Designing an antibody Fv against a PIN domain nuclease

The target is a PIN domain nuclease from an Acidobacteriota bacterium.

Target sequence: MRFLVDTSVLLWSTAEEHKLNPRAKELLSSQSSELFLSAASAWEIAIKYALGILKLHASPELYIPEVLSAMDIHALGISLVHAIDAGKLPQHHRDPFDRMLVAQANTEQMVLLTADRIFEKYRVEQVFCGK

Starting heavy (HC) and light (LC) chains, each numbered sequentially: VH: EVQLVQSGPELKKPGASVKVSCKASGYTLRLRGINWVRQAPGQGLEWMGWIRKSNSASTYADDFKGRFVFSLDTSVSTAYLQISSLKAEDTAVYYCERAAFAGNWGQGTLVTVSS VL: DIQVTQSPSSLSASVGDRVTITCITSTDTKVVANWYQQKPGKVPKLLISGTSLLQPGVPSRFSGSGSGTDFTLTISSLQPEDVATYYCLQYSLSSRTFGQGTKVEIK

This is the structural model for those sequences.
């Protein structure tokens, strides 16, 4: 099954695994799971790191490739279709990164792994990974 | 919780081979690989390299290219370090460590090479 | 591979002293430092990652700093349980190198 990992789930999986529920740990660990990280999430990480809001084990240009390689996570680029579809989504909140993840998950037929219940307001297949 | 349990101590003669195991629980090795670190008696730590994803996804430090081979068996959640053509200077404690900033270490495996 | 110079190689200090250990890398190609503590007969323990990120359960008297090529571990008030050898690990995308270690003892 193909999963799109949101930013918080990625960060928790590397530094704060105790925040993940058992279902999330199972899906992230399963050999049958094909995991993806959006370029939108990488961009969000880089922005928050540059602002000093997010602390990481290394700068994003080292952290992100290291984690993707170590956790067998595939990079997912942003296409024009993804961007256009994200722009059509209802604005339940102001976070453009979250709307991009919804658009990509729907277009690519992926299940979103998320720690944020705001995604329940969107029409997207998802698994809640928090507690 | 994540635990790394290594195989017991080995006593070998020069020219032999040894295979050290590192069994993981609490995560899948295929999703987060393993660093290997060596410590000769009375000496410091040396990063040997790491293995990620599959048996073909290994990176070796320069001094460990050749006789040292990392492998994974995900069916039993176990990483392996194989050392061929053992030399006396291979006498050391060998540690496995969970990759990607995890900080989980195995207890170490002493390999002694003597005639 | 990255060349790493850790100093001092050993030190002896009194309980309560400030202790500083330095790591200098041969390159500034986006390296960071991790700091490890190894007590006699024990496995290494990660204290600080990403140059300054204190790991859970590590006492607040430990701190890390640095940028570019120069990195420092500080123990603000040395305690008896801090007797250990300390290692920096300098790393980049292609390479990882431990410093030679600093043995810390109580006078």
């Amino acid at each position: 099954m193909r999963f799109l990992v949101d930013t918080s789930v990625l960060l928790w999986s590397t530094a704060e695994e105790h925040k993940l529920n058992p279902r999330a740990k199972e899906l992230l660990s399963s050999q049958s799971s094909e995991l993806f990280l959006s370029a939108a999430s990488a961009w969000e990480i880089a922005i928050k790191y540059a602002l000093g809001i997010l602390k990481l084990h290394a700068s994003p240009e080292l952290y992100i490739p290291e984690v993707l390689s170590a956790m067998d996570i595939h990079a997912l680029g942003i296409s024009l279709v993804h961007a256009i579809d994200a722009g059509k989504l209802p604005q339940h909140h102001r976070d453009p990164f979250d709307r991009m993840l919804v658009a990509q998950a729907n277009t690519e037929q992926m299940v979103l792994l998320t720690a944020d219940r705001i995604f329940e307001k969107y029409r997207v297949e998802q698994v809640f990974c928090g507690k | 919780e994540v635990q790394l349990v290594q195989s017991g101590p080995e006593l070998k003669k020069p020219g032999a081979s040894v295979k050290v195991s590192c069994k993981a629980s609490g995560y899948t090795l295929r999703l987060r690989g393993i660093n290997w670190v060596r410590q000769a008696p009375g000496q410091g730590l040396e990063w040997m390299g790491w293995i990620r994803k599959s048996n073909s996804a290994s990176t070796y430090a320069d001094d460990f290219k050749g006789r040292f081979v990392f492998s994974l068996d995900t069916s039993v959640s176990t990483a392996y370090l194989q050392i061929s053509s053992l030399k006396a200077e291979d006498t050391a404690v060998y540690y496995c460590e969970r990759a990607a900033f995890a900080g989980n270490w195995g207890q170490g495996t002493l390999v002694t090479v003597s005639s | 591979d990255i060349q790493v110079t850790q100093s001092p190689s050993s030190l002896s200090a009194s309980v309560g002293d400030r202790v500083t250990i330095t790591c200098i890398t041969s390159t500034d190609t986006k390296v960071v430092a991790n700091w490890y503590q190894q007590k006699p007969g024990k496995v290494p323990k990660l204290l600080i990652s990403g140059t300054s990120l204190l790991q859970p359960g590590v006492p607040s008297r430990f701190s890390g700093s640095g940028s570019g090529t120069d990195f420092t571990l500080t123990i603000s008030s040395l305690q008896p349980e801090d007797v250990a050898t300390y290692y920096c690990l300098q790393y980049s995308l292609s390479s990882r190198t431990f410093g030679q270690g600093t043995k810390v003892e109580i006078k």

Every structure and every effect on binding described here is a computational prediction, not a measurement.

Step 1. The starting design is the first template, meaning the best design so far. The swap is HC F101→L in CDR-H3, where the phenylalanine rests against target H57, A58, Y63 and E66. Predicted binding goes down. The variant has no reliable pose, so its contacts are unknown. Leucine is also hydrophobic, which suggests that this patch needs the breadth of an aromatic ring.

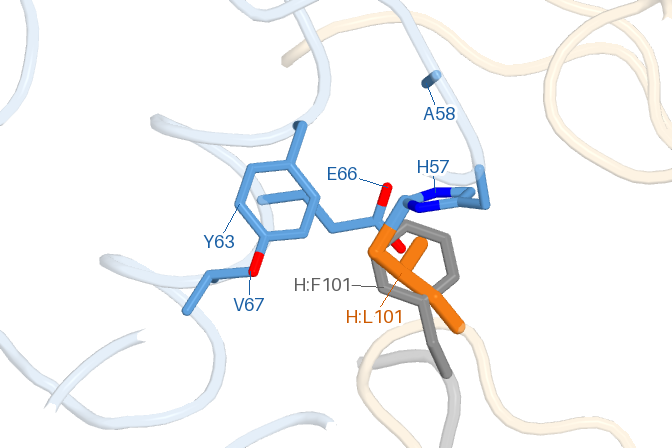
HC F101→L beside target H57, A58, Y63 and E66, with the old side chain gray, the new one orange and target residues blue. The close-ups each come from a single predicted structure, whose polar contacts are dashed; some don't hold up in repeat predictions, and the text doesn't count them.

Step 2. The swaps are HC L31→A, LC G50→R and LC Y91→W. HC L31 lies against target L28 and S29, LC G50 shares a backbone hydrogen bond with target H57, and LC Y91 contacts target L62. The modelled binder becomes much less sticky. No trustworthy pose emerges. Arginine may crowd the close backbone approach that glycine allows, but the three effects cannot be separated.

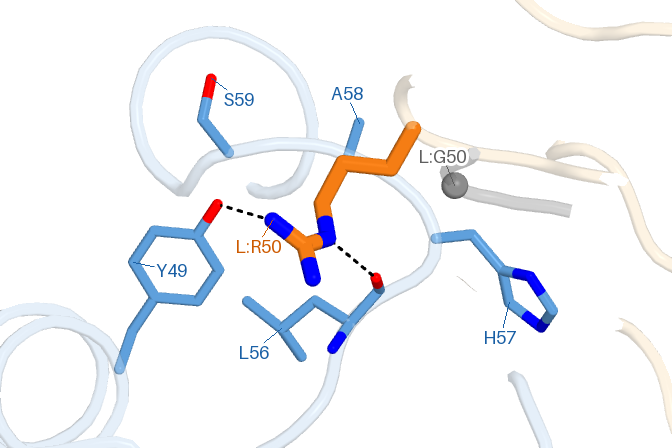
LC G50→R near target L56, H57 and A58.

Step 3. HC G33→V in CDR-H1 accompanies HC R52→N in CDR-H2. The glycine grazes target A70, while the arginine hydrogen-bonds to target S69 and leans on S69 and A70. Computationally, the variant binds far less favorably than the template. Its placement is uncertain. Branched valine may be too bulky here, or asparagine too short to replace arginine.

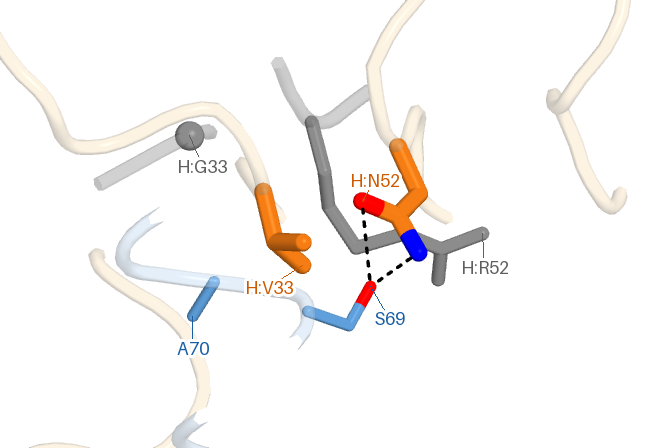
HC R52→N and HC G33→V near target S69 and A70.

Step 4. The swaps are HC L31→F, HC F101→V and LC K30→F. HC L31 contacts target L28 and S29, HC F101 covers the patch around target Y63, and LC K30 brushes target E61 and L62. The binder is predicted to be less potent. It has no dependable pose. Losing the ring at HC 101 could suffice, as in step 1, though the other swaps may contribute.

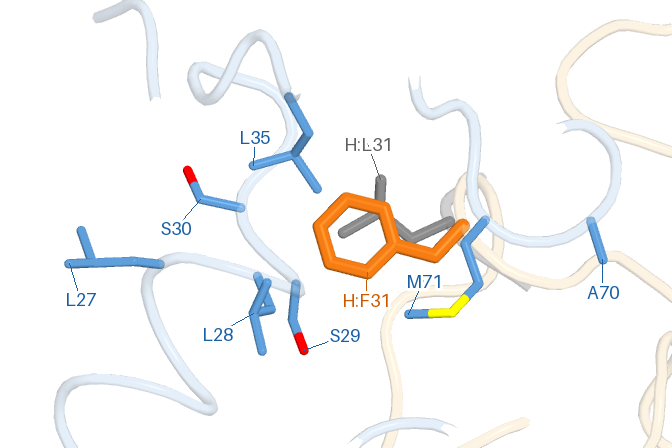
HC L31→F, laid onto the template's pose, near target L28, S29 and M71.

Step 5. HC K53→N replaces a CDR-H2 lysine lying against target D72, and LC S92→F replaces a CDR-L3 serine that skims target L62. The computed direction of binding is downward. The pose is again unresolved. Removing a positive charge beside an aspartate is a plausible cost, as is the added bulk at LC 92.

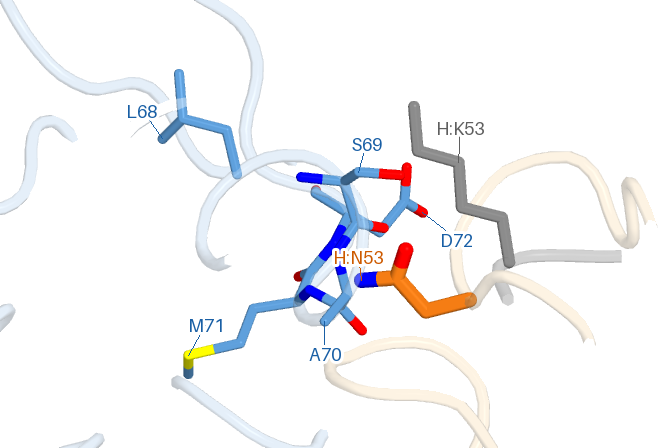
HC K53→N, laid onto the template's pose, near target A70, M71 and D72.

Step 6. HC S54→G changes a CDR-H2 residue with no stable contact to the target. The modelled binder becomes stickier, and this variant is the new template. Glycine makes no stable contact either, and HC R52 loses its packing against target A70. The contacts do not explain the gain; glycine's backbone freedom may help the loop settle.

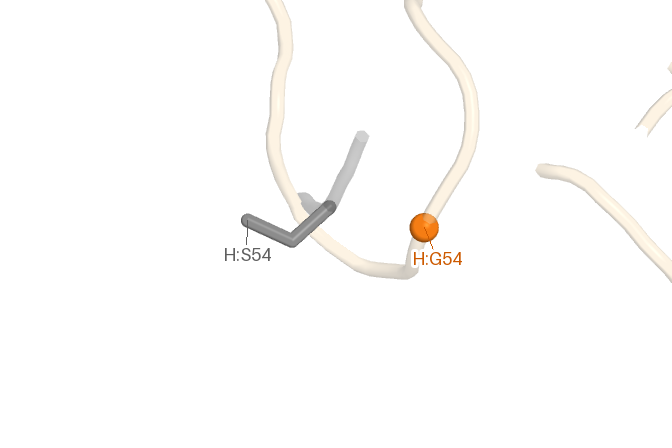
HC S54→G, with no target residue close enough to be drawn.

Step 7. LC Q55→R replaces a CDR-L2 glutamine that only grazes target H57. Computationally, the variant binds less favorably than the template. Arginine also only grazes H57. Elsewhere, HC W50 gains packing against target E66 and HC R52 a hydrogen bond to target S69, but HC G33 loses a backbone hydrogen bond with target A70. That loss may outweigh the gains.

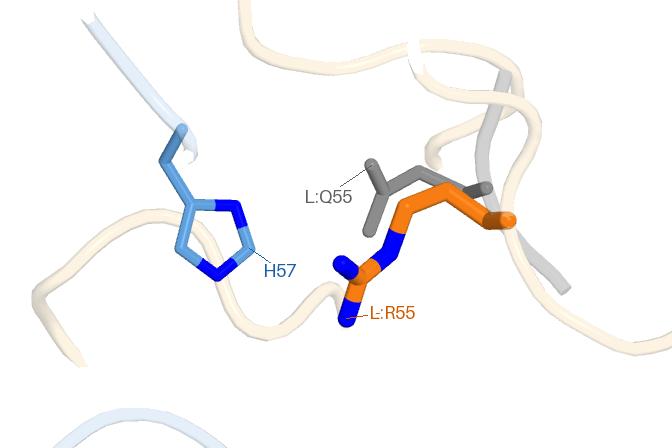
LC Q55→R beside target H57.

Step 8. HC L31→I is paired with LC Q55→R. The leucine sits against target L28 and S29, and the glutamine lightly touches target H57. Predicted potency falls. Isoleucine keeps both contacts and adds target M71, and the new arginine hydrogen-bonds to H57. HC R52 gains a hydrogen bond to target S69, and HC K53 a salt bridge with target D72. These additions leave the decline unexplained: more contacts need not mean a better design.

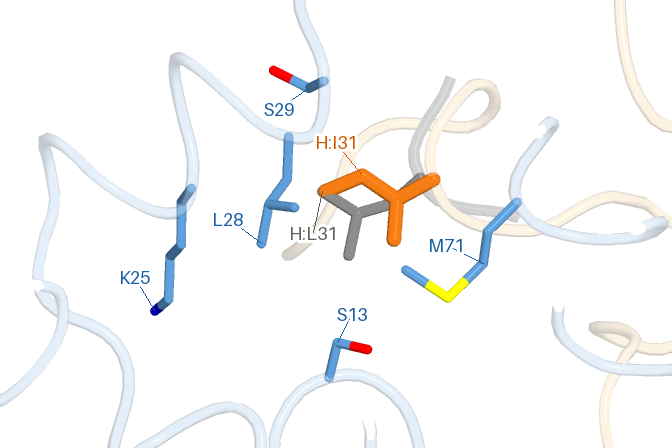
HC L31→I near target L28, S29 and M71.

Step 9. The swaps are LC V32→A, LC T51→A and LC L93→S. The valine contacts target A58 and L62, the threonine has no lasting contact, and the leucine rests on target L62 and P65. Binding moves downward in the prediction. LC A32 retains only L62, and LC S93 merely brushes target P65 and S69. HC T28 and L31 gain contacts with target E17, but HC R32 loses its bonds to target S13 and E17, and HC G33 its bond to target A70. Thinner packing at LC 93 may unsettle the wider interface, though no swap is isolated.

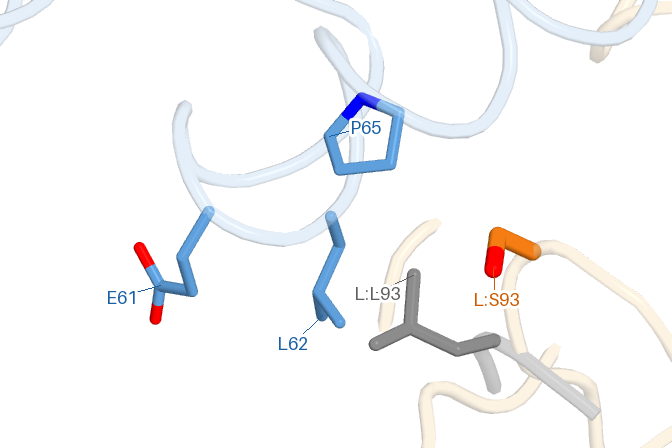
LC L93→S near target L62 and P65.

Step 10. The swaps are HC K53→R, LC K30→S and LC Q55→R. HC K53 lies against target D72, while LC K30 and Q55 skim target L62 and H57, respectively. The modelled binder is far less sticky. No credible pose is available to explain why. LC Q55→R already costs something alone on this template, so the result says little about the other two.

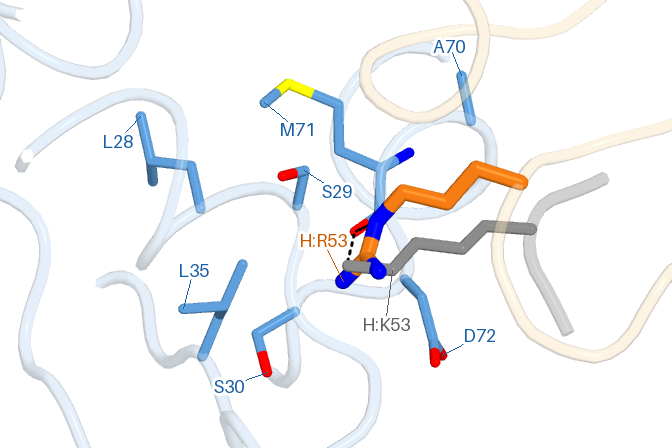
HC K53→R near target S29, S30, M71 and D72.

Step 11. The swaps are HC R30→G, HC G33→A and LC Y91→L. HC R30 hydrogen-bonds to target S29, S30 and Q31, HC G33 has its backbone bond to target A70, and LC Y91 grazes target L62 and E66. Computationally, the variant binds more favorably than the template and replaces it, carrying all three swaps forward.

The pose shifts. HC G30 only brushes S29, and LC L91 only E66. HC A33 keeps the backbone bond and adds packing against A70, so a methyl group appears to fit where valine may not. HC T28 and L31 take up target E17, while HC R32 and R98 lose their salt bridges to it and R32 its bond to target S13. Trimming two large side chains may allow a better seating, but the credit belongs to the set.

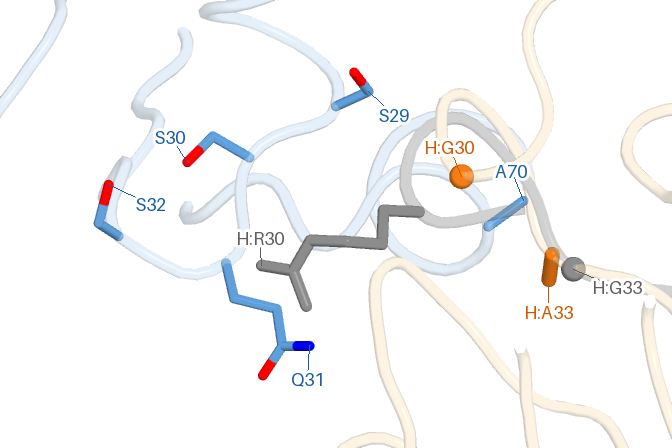
HC R30→G and HC G33→A near target S29, S30, Q31 and A70.

Step 12. LC L53→T and LC Q55→R both lie in CDR-L2, where the leucine rests against target H57 and the glutamine just reaches it. Predicted potency rises, and both swaps enter the template. Both new residues pack against H57, with threonine hydrogen-bonding to its backbone and arginine adding another hydrogen bond. HC R32 regains its bond to the backbone of target S13. Polar partners seem to suit this histidine. Since LC Q55→R loses earlier, any benefit from it probably depends on the threonine or the shifted pose.

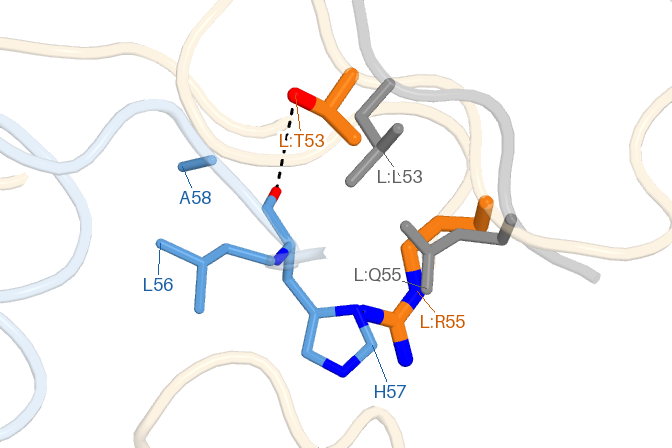
LC L53→T and LC Q55→R around target H57.

Step 13. The CDR-H1 swaps are HC T28→S and HC R32→L. The threonine hydrogen-bonds to target E17, and the arginine to the backbone of target S13 and T14. The computed direction of binding is downward. Serine preserves the E17 bonds, whereas leucine packs against target T14 and M71 but cannot hydrogen-bond through its side chain. HC L31 also trades target S29 for S13. Losing the arginine's bonds is the likelier cause.

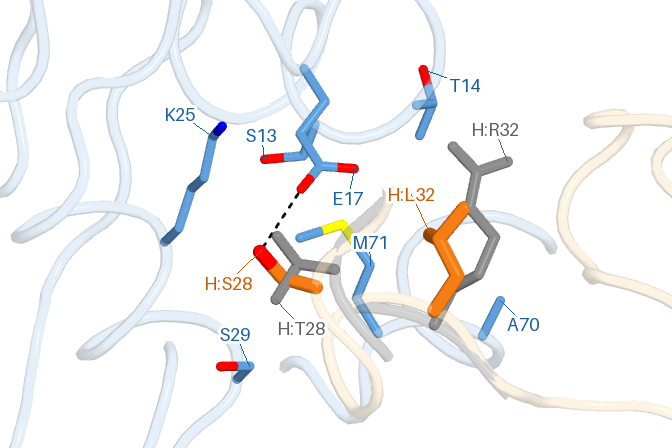
HC R32→L and HC T28→S near target S13, T14, E17 and M71.

Step 14. HC R52→K comes with HC F101→T. The arginine bonds to the backbone of target S69 and forms a salt bridge with target D72, and the phenylalanine covers target H57, A58, Y63 and E66. The modelled binder becomes much less sticky. Lysine keeps the S69 bond but not the salt bridge. Threonine touches H57 and hydrogen-bonds to E66, but leaves A58 and Y63. HC R32, K53 and A100 also lose contacts with target S13, S33 and V67, respectively. As in steps 1 and 4, the missing ring probably matters, here perhaps compounded by the lost salt bridge.

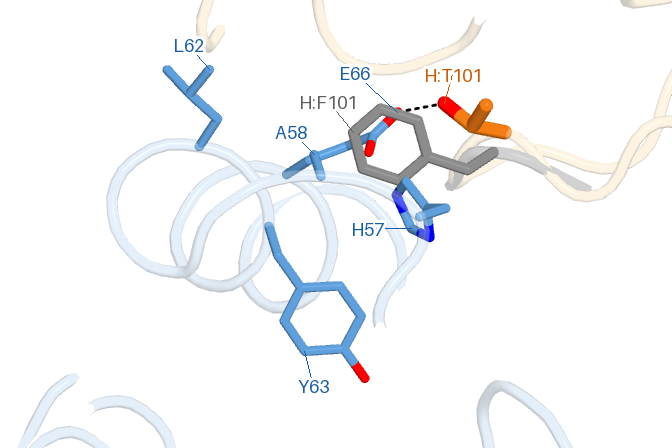
HC F101→T near target H57, A58, Y63 and E66.

Step 15. The swaps are HC K53→R and LC V32→A. The lysine now lies against target S29 and L35 and bonds to the backbone of target S33, while the valine contacts target L62. Computationally, the variant binds more favorably, and it becomes the template. Alanine still reaches L62. Arginine keeps the lysine's contacts and adds backbone bonds to target S30, M71 and D72. Its guanidinium group, with several hydrogen-bond donors, plausibly drives the gain. Both swaps appear in earlier losing sets, however, so context likely matters.

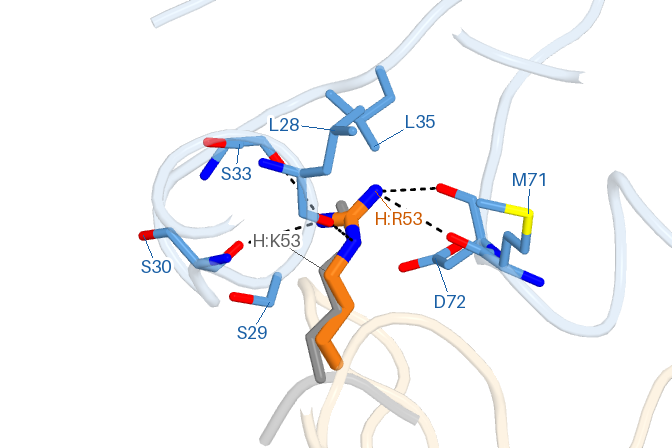
HC K53→R among target S29, S30, S33, L35, M71 and D72.

Step 16. LC L93→I replaces the CDR-L3 leucine resting on target P65. The binder is predicted to be about as potent as before, and the template stays. Isoleucine leaves P65 and just grazes target S69, suggesting that the P65 contact contributes little in this pose.

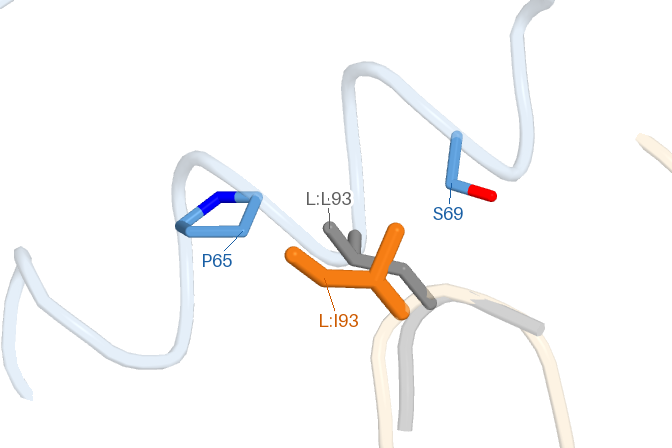
LC L93→I near target P65 and S69.

The best design is the template from step 15, predicted to bind far better than the start, with a confidently modelled interface. It carries HC R30→G, G33→A, K53→R and S54→G, and LC V32→A, L53→T, Q55→R and Y91→L.

Final sequences: VH: EVQLVQSGPELKKPGASVKVSCKASGYTLGLRAINWVRQAPGQGLEWMGWIRRGNSASTYADDFKGRFVFSLDTSVSTAYLQISSLKAEDTAVYYCERAAFAGNWGQGTLVTVSS VL: DIQVTQSPSSLSASVGDRVTITCITSTDTKVAANWYQQKPGKVPKLLISGTSTLRPGVPSRFSGSGSGTDFTLTISSLQPEDVATYYCLQLSLSSRTFGQGTKVEIK

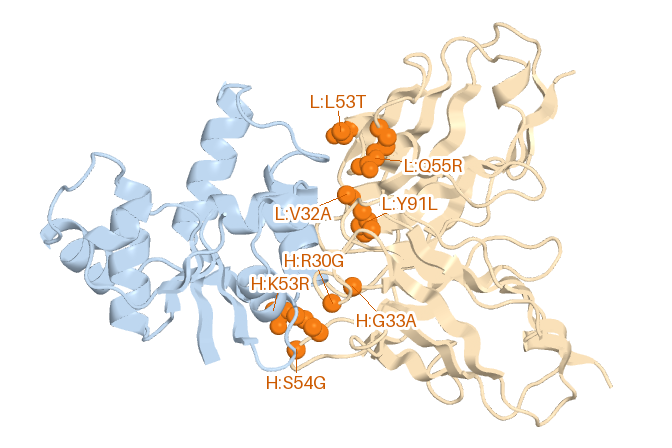
The whole final complex, with the target pale blue, the binder pale orange and side chains that differ from the start as orange spheres.

Against this target, the predictions favor an aromatic ring at HC 101, over target H57, A58, Y63 and E66. They favor arginines at HC 32, 52 and 53, which hydrogen-bond to the target backbone, with HC R52 also pairing with target D72. Small residues suit HC 30, 33 and 54, with alanine at 33 fitting against target A70. HC T28 offers a hydroxyl to target E17, and HC L31 packs against target E17, L28 and S29. On the light chain, polar S49, T53 and R55 surround target H57, A32 meets target L62, and R96, never varied, pairs with target E66.

The predictions argue against shrinking HC F101. Less certainly, because these swaps come only in combinations, they disfavor replacing HC L31, R32 or R52 and adding bulk at LC 50 or 91, or beyond alanine at HC 33. A swap that loses in one setting can still be part of a predicted gain once its neighbors or the pose change.